The target is SpoVG, a septation regulator from Eubacteriales: MTITDIKIRKLIDEGKVRAVVSVTFDDSLVCHDIRVIAGEQREFIATPSRRTSDGTFIDIVHPINSAFRTFLEESVLKAYHEELDRRSQQQAPGE

The starting binder is an antibody Fv: VH: QVQLVQSGAEVRKPGASVKVSCKASGDTFLYDSDSWVRQAPGQGLEWMGSISERRVTTAYAQKFQGRVTITADESTSTAYMELSSLRSEDTAIYYCARQERNKPGFDSWGKGTLVTVSS VL: DIQMTQSPSTLSASIGDRVTITCRASEGISKGLAWYQQKPGKAPKLLIYKASTLQSGAPSRFSGSGSGTDFTLTISSLQPDDFATYYCQQYKSDTKTFGGGTKLEIK

The site lies mostly on the target's strands, around F44–A46 and T56–D59, with adjoining loops and the helix residue R69. Antibody residues are marked heavy or light and numbered sequentially along each chain; unmarked residues are the target's. All structures and outcomes here are computed predictions, plausible but untested by experiment.

The first design changes heavy D to I at position 32 and P to F at position 104, and ranks far worse than the start. No reliable pose emerges. Heavy P104 in CDR-H3 originally rests on T56, where a bulky ring may not fit, though the CDR-H1 change near F57 could also matter.

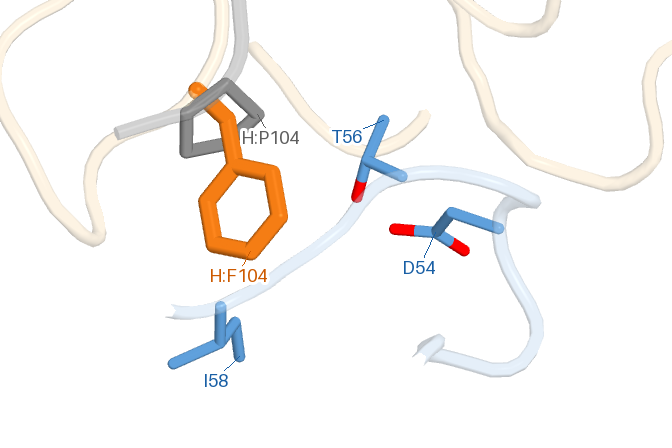
Heavy P to F at position 104 near D54, T56 and I58, with the old side chain gray, the new orange and target residues blue. Throughout, dashed lines are the polar contacts of just the one model drawn; a bond that most other predictions lack is treated as absent in the text.

Changing heavy R to F at position 55, with light G to Y at 32, S to W at 93 and D to W at 94, ranks far worse. The antibody cannot be placed with confidence. Four new aromatics may crowd the interface, and one removes the charge that pairs light D94 with R51.

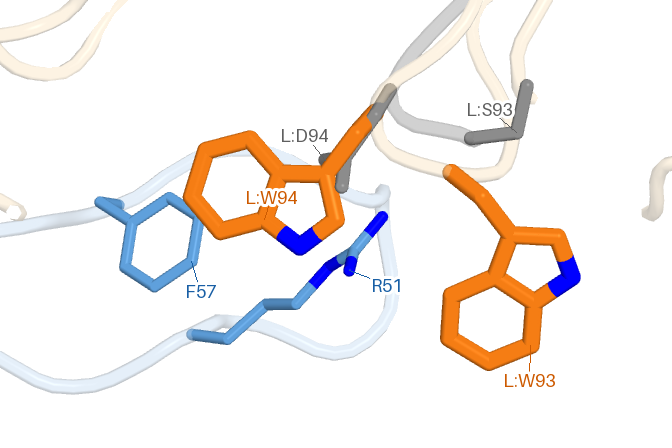
Light S to W at position 93 and D to W at 94, beside R51 and F57.

Four heavy changes, S to A at position 33, D to T at 34, R to Y at 54 and T to I at 57, together rank better and give the current lead. In CDR-H2, heavy R54 only grazes the target, whereas tyrosine lies against A46 and hydrogen-bonds to the backbone and side chain of T47. Heavy I57 gains contact with F57, and heavy R55 forms a salt bridge with D59, although heavy E74 loses one with R69. Heavy positions 33 and 34 make no steady contact, so CDR-H2 is the likelier source of the gain.

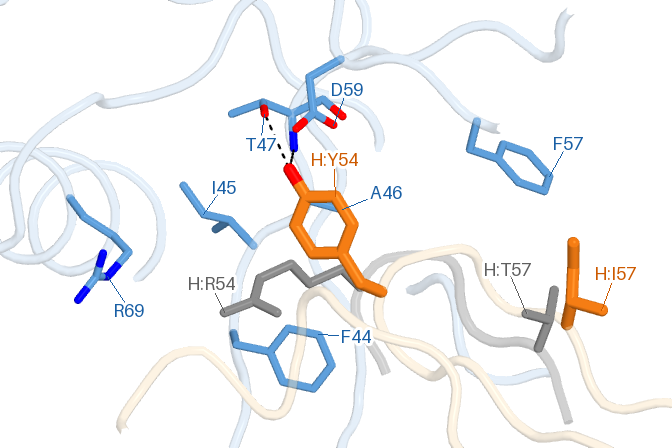
Heavy R to Y at position 54 and T to I at 57, with A46, T47 and F57.

With heavy L to T at position 30 and R to Y at 101, the design ranks far worse than the current lead. Threonine gives up the leucine's nonpolar contact with F44, and tyrosine cannot keep the arginine's salt bridge to D59. Heavy N102 also loses a hydrogen bond to D59.

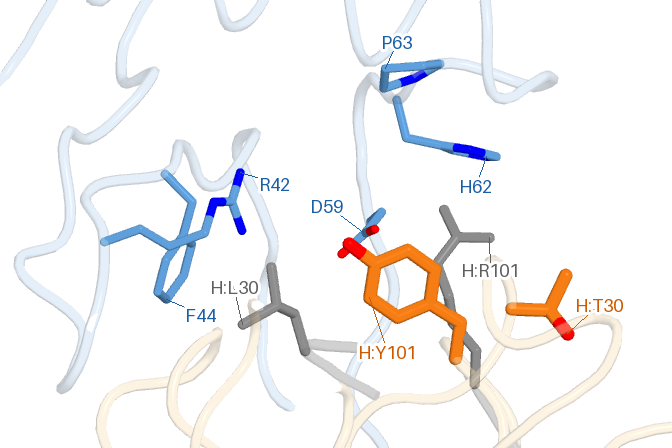
Heavy L to T at position 30 and R to Y at 101, near F44 and D59.

Heavy E to L at position 53, paired with light T to P at 95, ranks better, and both are kept. Heavy position 53 only brushes F44 before and after, and light position 95 has no steady contact. At R51, the salt bridge from light D94 disappears, as does the nearby like charge of light K96. These contacts do not clearly explain the gain.

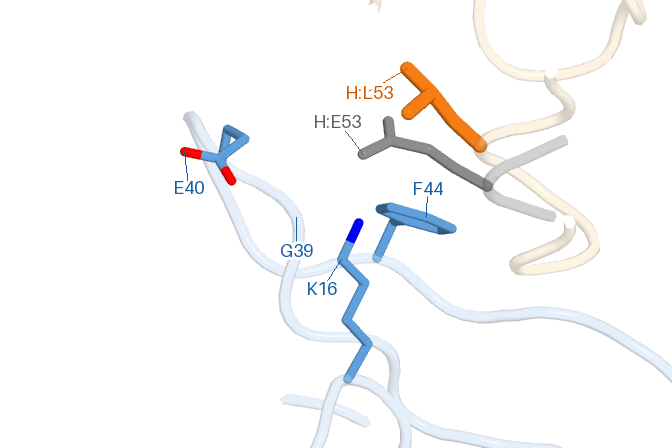
Heavy E to L at position 53, near G39, E40 and F44.

The next design changes Y to H at both heavy position 54 and light position 91. It ranks far worse. The light histidine adds a hydrogen bond to the D54 backbone, but the heavy one loses both bonds to T47, probably because it is too short.

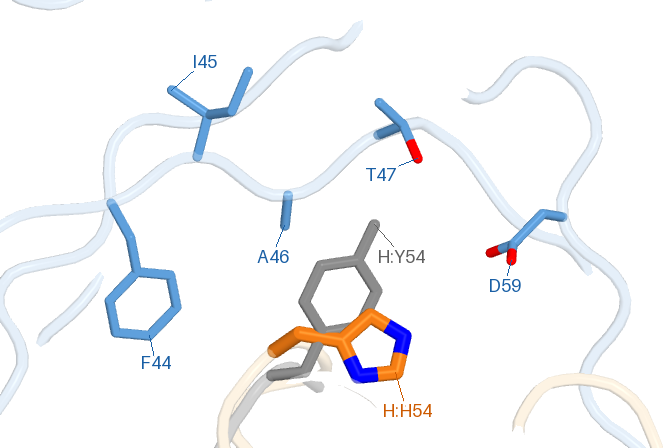
Heavy Y to H at position 54, with A46, T47 and D59.

Heavy Y to L at position 54 with light G to R at 32 ranks far worse, leaving the pose uncertain. Leucine has no hydroxyl to offer T47, and arginine may be too large for the glycine's place in CDR-L1 beside target D54.

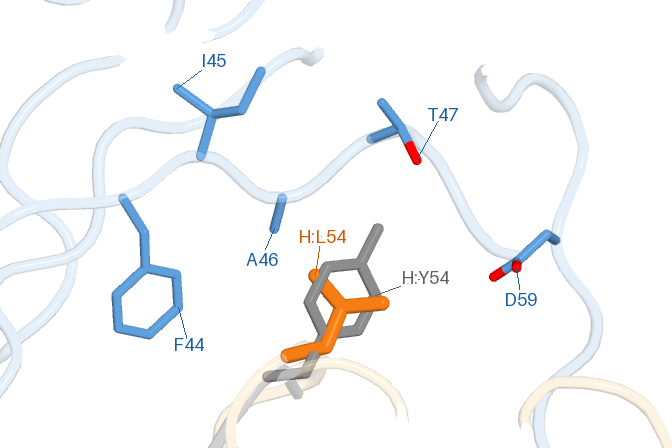
Heavy Y to L at position 54, with F44, A46 and T47.

A design combining heavy Y to R at position 31, Y to F at 54, I to L at 57 and R to S at 101 ranks far worse. Phenylalanine lies along F44, I45 and A46 but makes no bonds to T47, suggesting that packing alone is insufficient. Heavy R31 pairs with D59 but sits near the like-charged R69. Heavy L57 scarcely reaches F57, and heavy S101 replaces a salt bridge to D59 with a hydrogen bond.

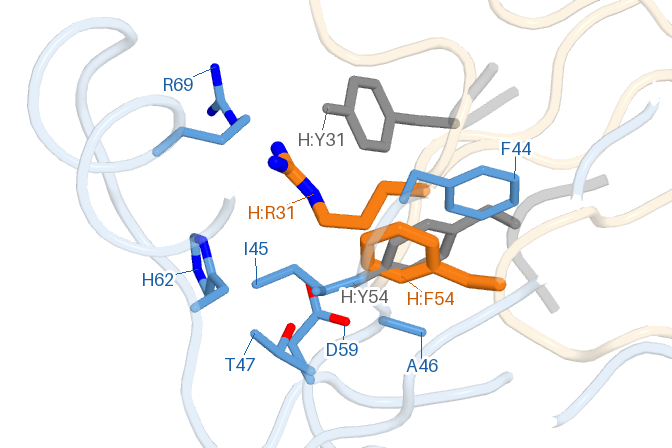
Heavy Y to F at position 54 and Y to R at 31, with F44, T47, D59 and R69.

Heavy V to A at position 56 and N to Q at 102 come with light Y to F at 91 and K to L at 92. The combination ranks far worse and yields no dependable pose. Alanine may be too small to reach K16 and I37, and glutamine too long to preserve the asparagine's bonds to D59. Both light changes also alter residues that rest on D54.

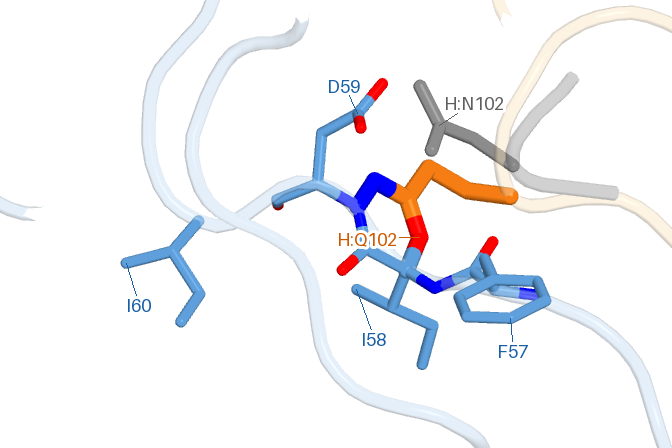
Heavy N to Q at position 102, beside I58 and D59.

Changing heavy Y to W at position 54 and K to L at 103 ranks far worse. The model finds no convincing placement. Since heavy K103 only skims T56, the likelier cause is tryptophan, which is bulkier than tyrosine and lacks its hydroxyl.

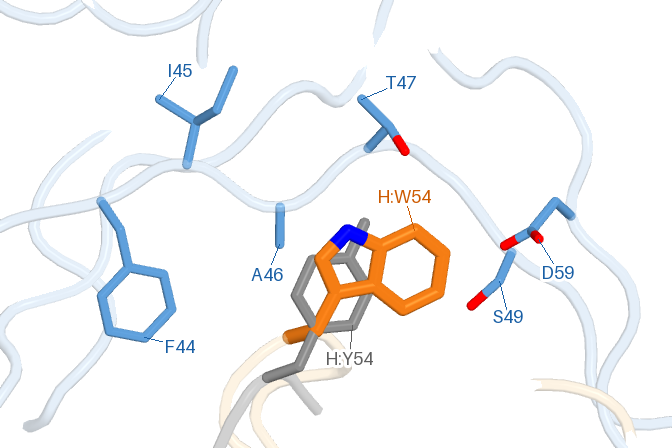
Heavy Y to W at position 54, with A46, T47 and D59.

Heavy L to F at position 30 with R to I at 101 ranks better and becomes the current lead. The CDR-H1 phenylalanine covers R42 as well as F44, two flat side chains that suit a ring. Isoleucine gives up the salt bridge to D59 but removes a positive charge near R69, and heavy Y54 now hydrogen-bonds to D59. Some other contacts go, including heavy V56 on I37. The salt bridge thus appears dispensable, so the earlier decline with tyrosine at heavy 101 may owe more to its threonine partner.

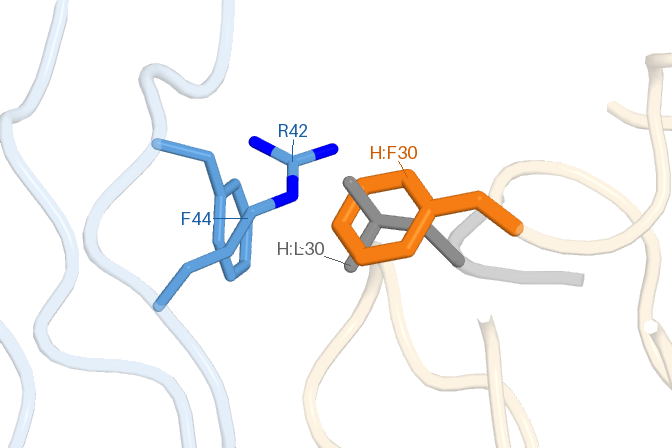
Heavy L to F at position 30, beside R42 and F44.

With heavy N to K at position 102 and light I to V at 29, the design ranks far worse. Although its charge complements D59, lysine loses the asparagine's bond to that residue's backbone and its contact with I58. Heavy Y54 also loses bonds to the T47 and D59 side chains. The light change costs only a faint contact with D54.

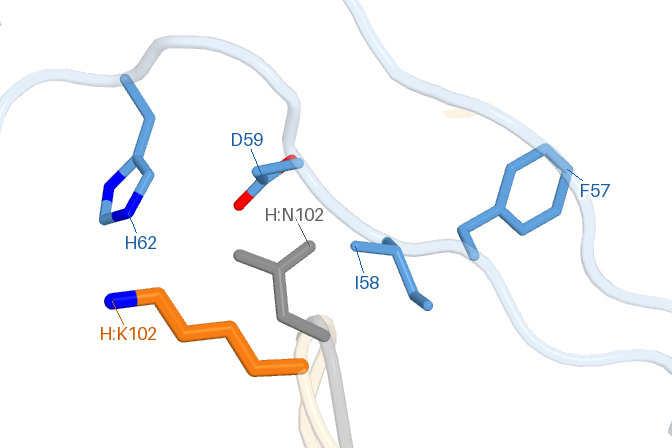
Heavy N to K at position 102, near I58, D59 and H62.

Heavy F to Q at position 30 plus Y to F at 54 ranks far worse, with no trustworthy pose. The pair removes both the ring covering R42 and F44 and the hydroxyl serving T47 and D59; either loss could be responsible.

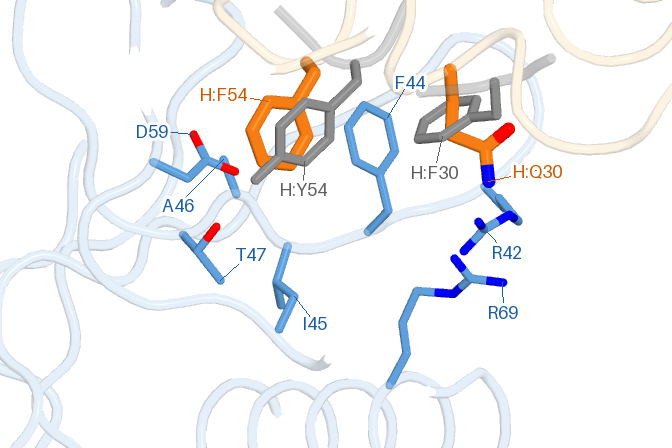
Heavy F to Q at position 30 and Y to F at 54, with R42, F44, T47 and D59.

Another design changes heavy V to E at position 56 and light I to F at 29, and ranks far worse. Glutamate gains a salt bridge to K16 but also lies against F44, perhaps a poor setting for a charge. Light F29 makes no steady contact, and light K92 loses its bond to the S53 backbone.

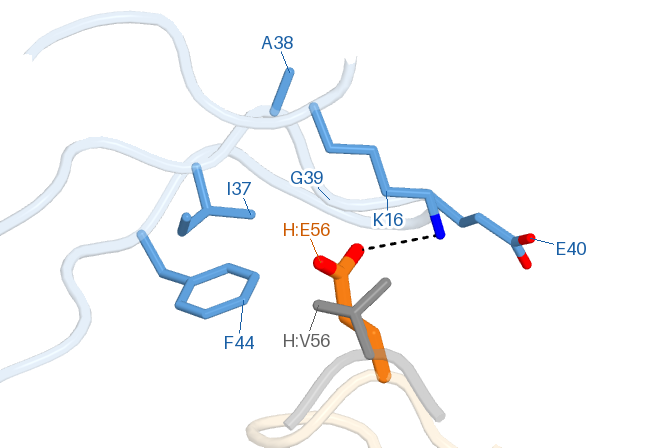
Heavy V to E at position 56, near K16, I37 and F44.

Light I to M at position 29 with G to W at 32 ranks far worse. Methionine makes no steady contact, while tryptophan rests on D54 and hydrogen-bonds to S53. However, light K92 loses its bonds to R51 and S53, and heavy P104 leaves T56, suggesting that the large ring displaces its neighbors.

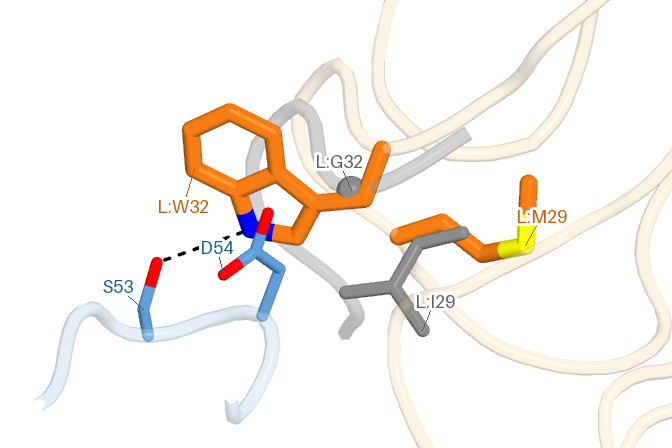
Light I to M at position 29 and G to W at 32, beside S53 and D54.

Changing heavy F to V at position 30, R to K at 55 and P to Y at 104, with light I to S at 29, ranks far worse. Contacts with R42, F44, T56, F57 and D59 are all at stake, and without a reliable pose the cause cannot be narrowed down.

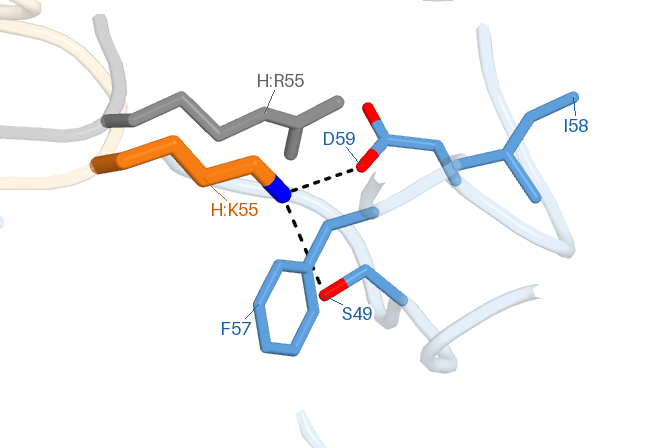
Heavy R to K at position 55, near S49, F57 and D59.

The best design overall carries heavy F30, A33, T34, L53, Y54, I57 and I101, with light P95. It ranks far better than the start, and its interface is predicted with confidence.

Its sequence is: VH: QVQLVQSGAEVRKPGASVKVSCKASGDTFFYDATSWVRQAPGQGLEWMGSISLYRVITAYAQKFQGRVTITADESTSTAYMELSSLRSEDTAIYYCARQEINKPGFDSWGKGTLVTVSS VL: DIQMTQSPSTLSASIGDRVTITCRASEGISKGLAWYQQKPGKAPKLLIYKASTLQSGAPSRFSGSGSGTDFTLTISSLQPDDFATYYCQQYKSDPKTFGGGTKLEIK

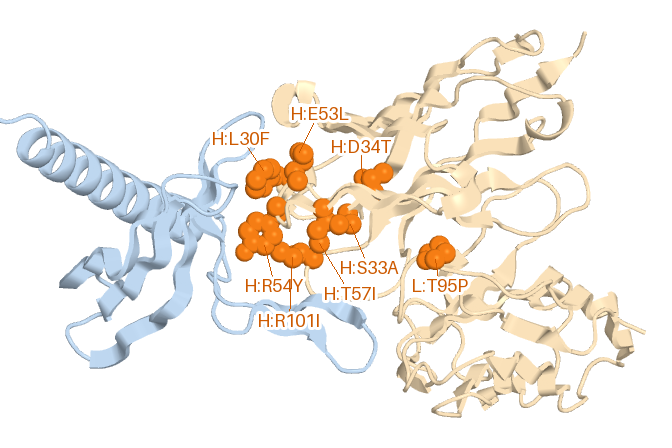
The final complex, with the target pale blue, the binder pale orange and side chains that differ from the start as orange spheres.

Because every change comes in combination, the preferences of single positions are inferred. The predictions favor tyrosine at heavy 54, its ring against F44 and A46 and its hydroxyl bonding to T47 and D59. They also favor a large nonpolar residue at heavy 30, particularly phenylalanine, over R42 and F44. Arginine at heavy 55 meets F57 and the charge of D59, asparagine at heavy 102 bonds to the D59 backbone, and glutamate at heavy framework position 74 pairs with R42.

Around these, the predictions favor keeping the compact heavy V56, heavy P104 and light G32, with light Y91 and K92 against the S53–D54 loop. They disfavor adding bulky aromatics at heavy 104 or light 32, replacing heavy Y54 even with a similar ring, and giving up backbone hydrogen bonds for an apparently complementary charge.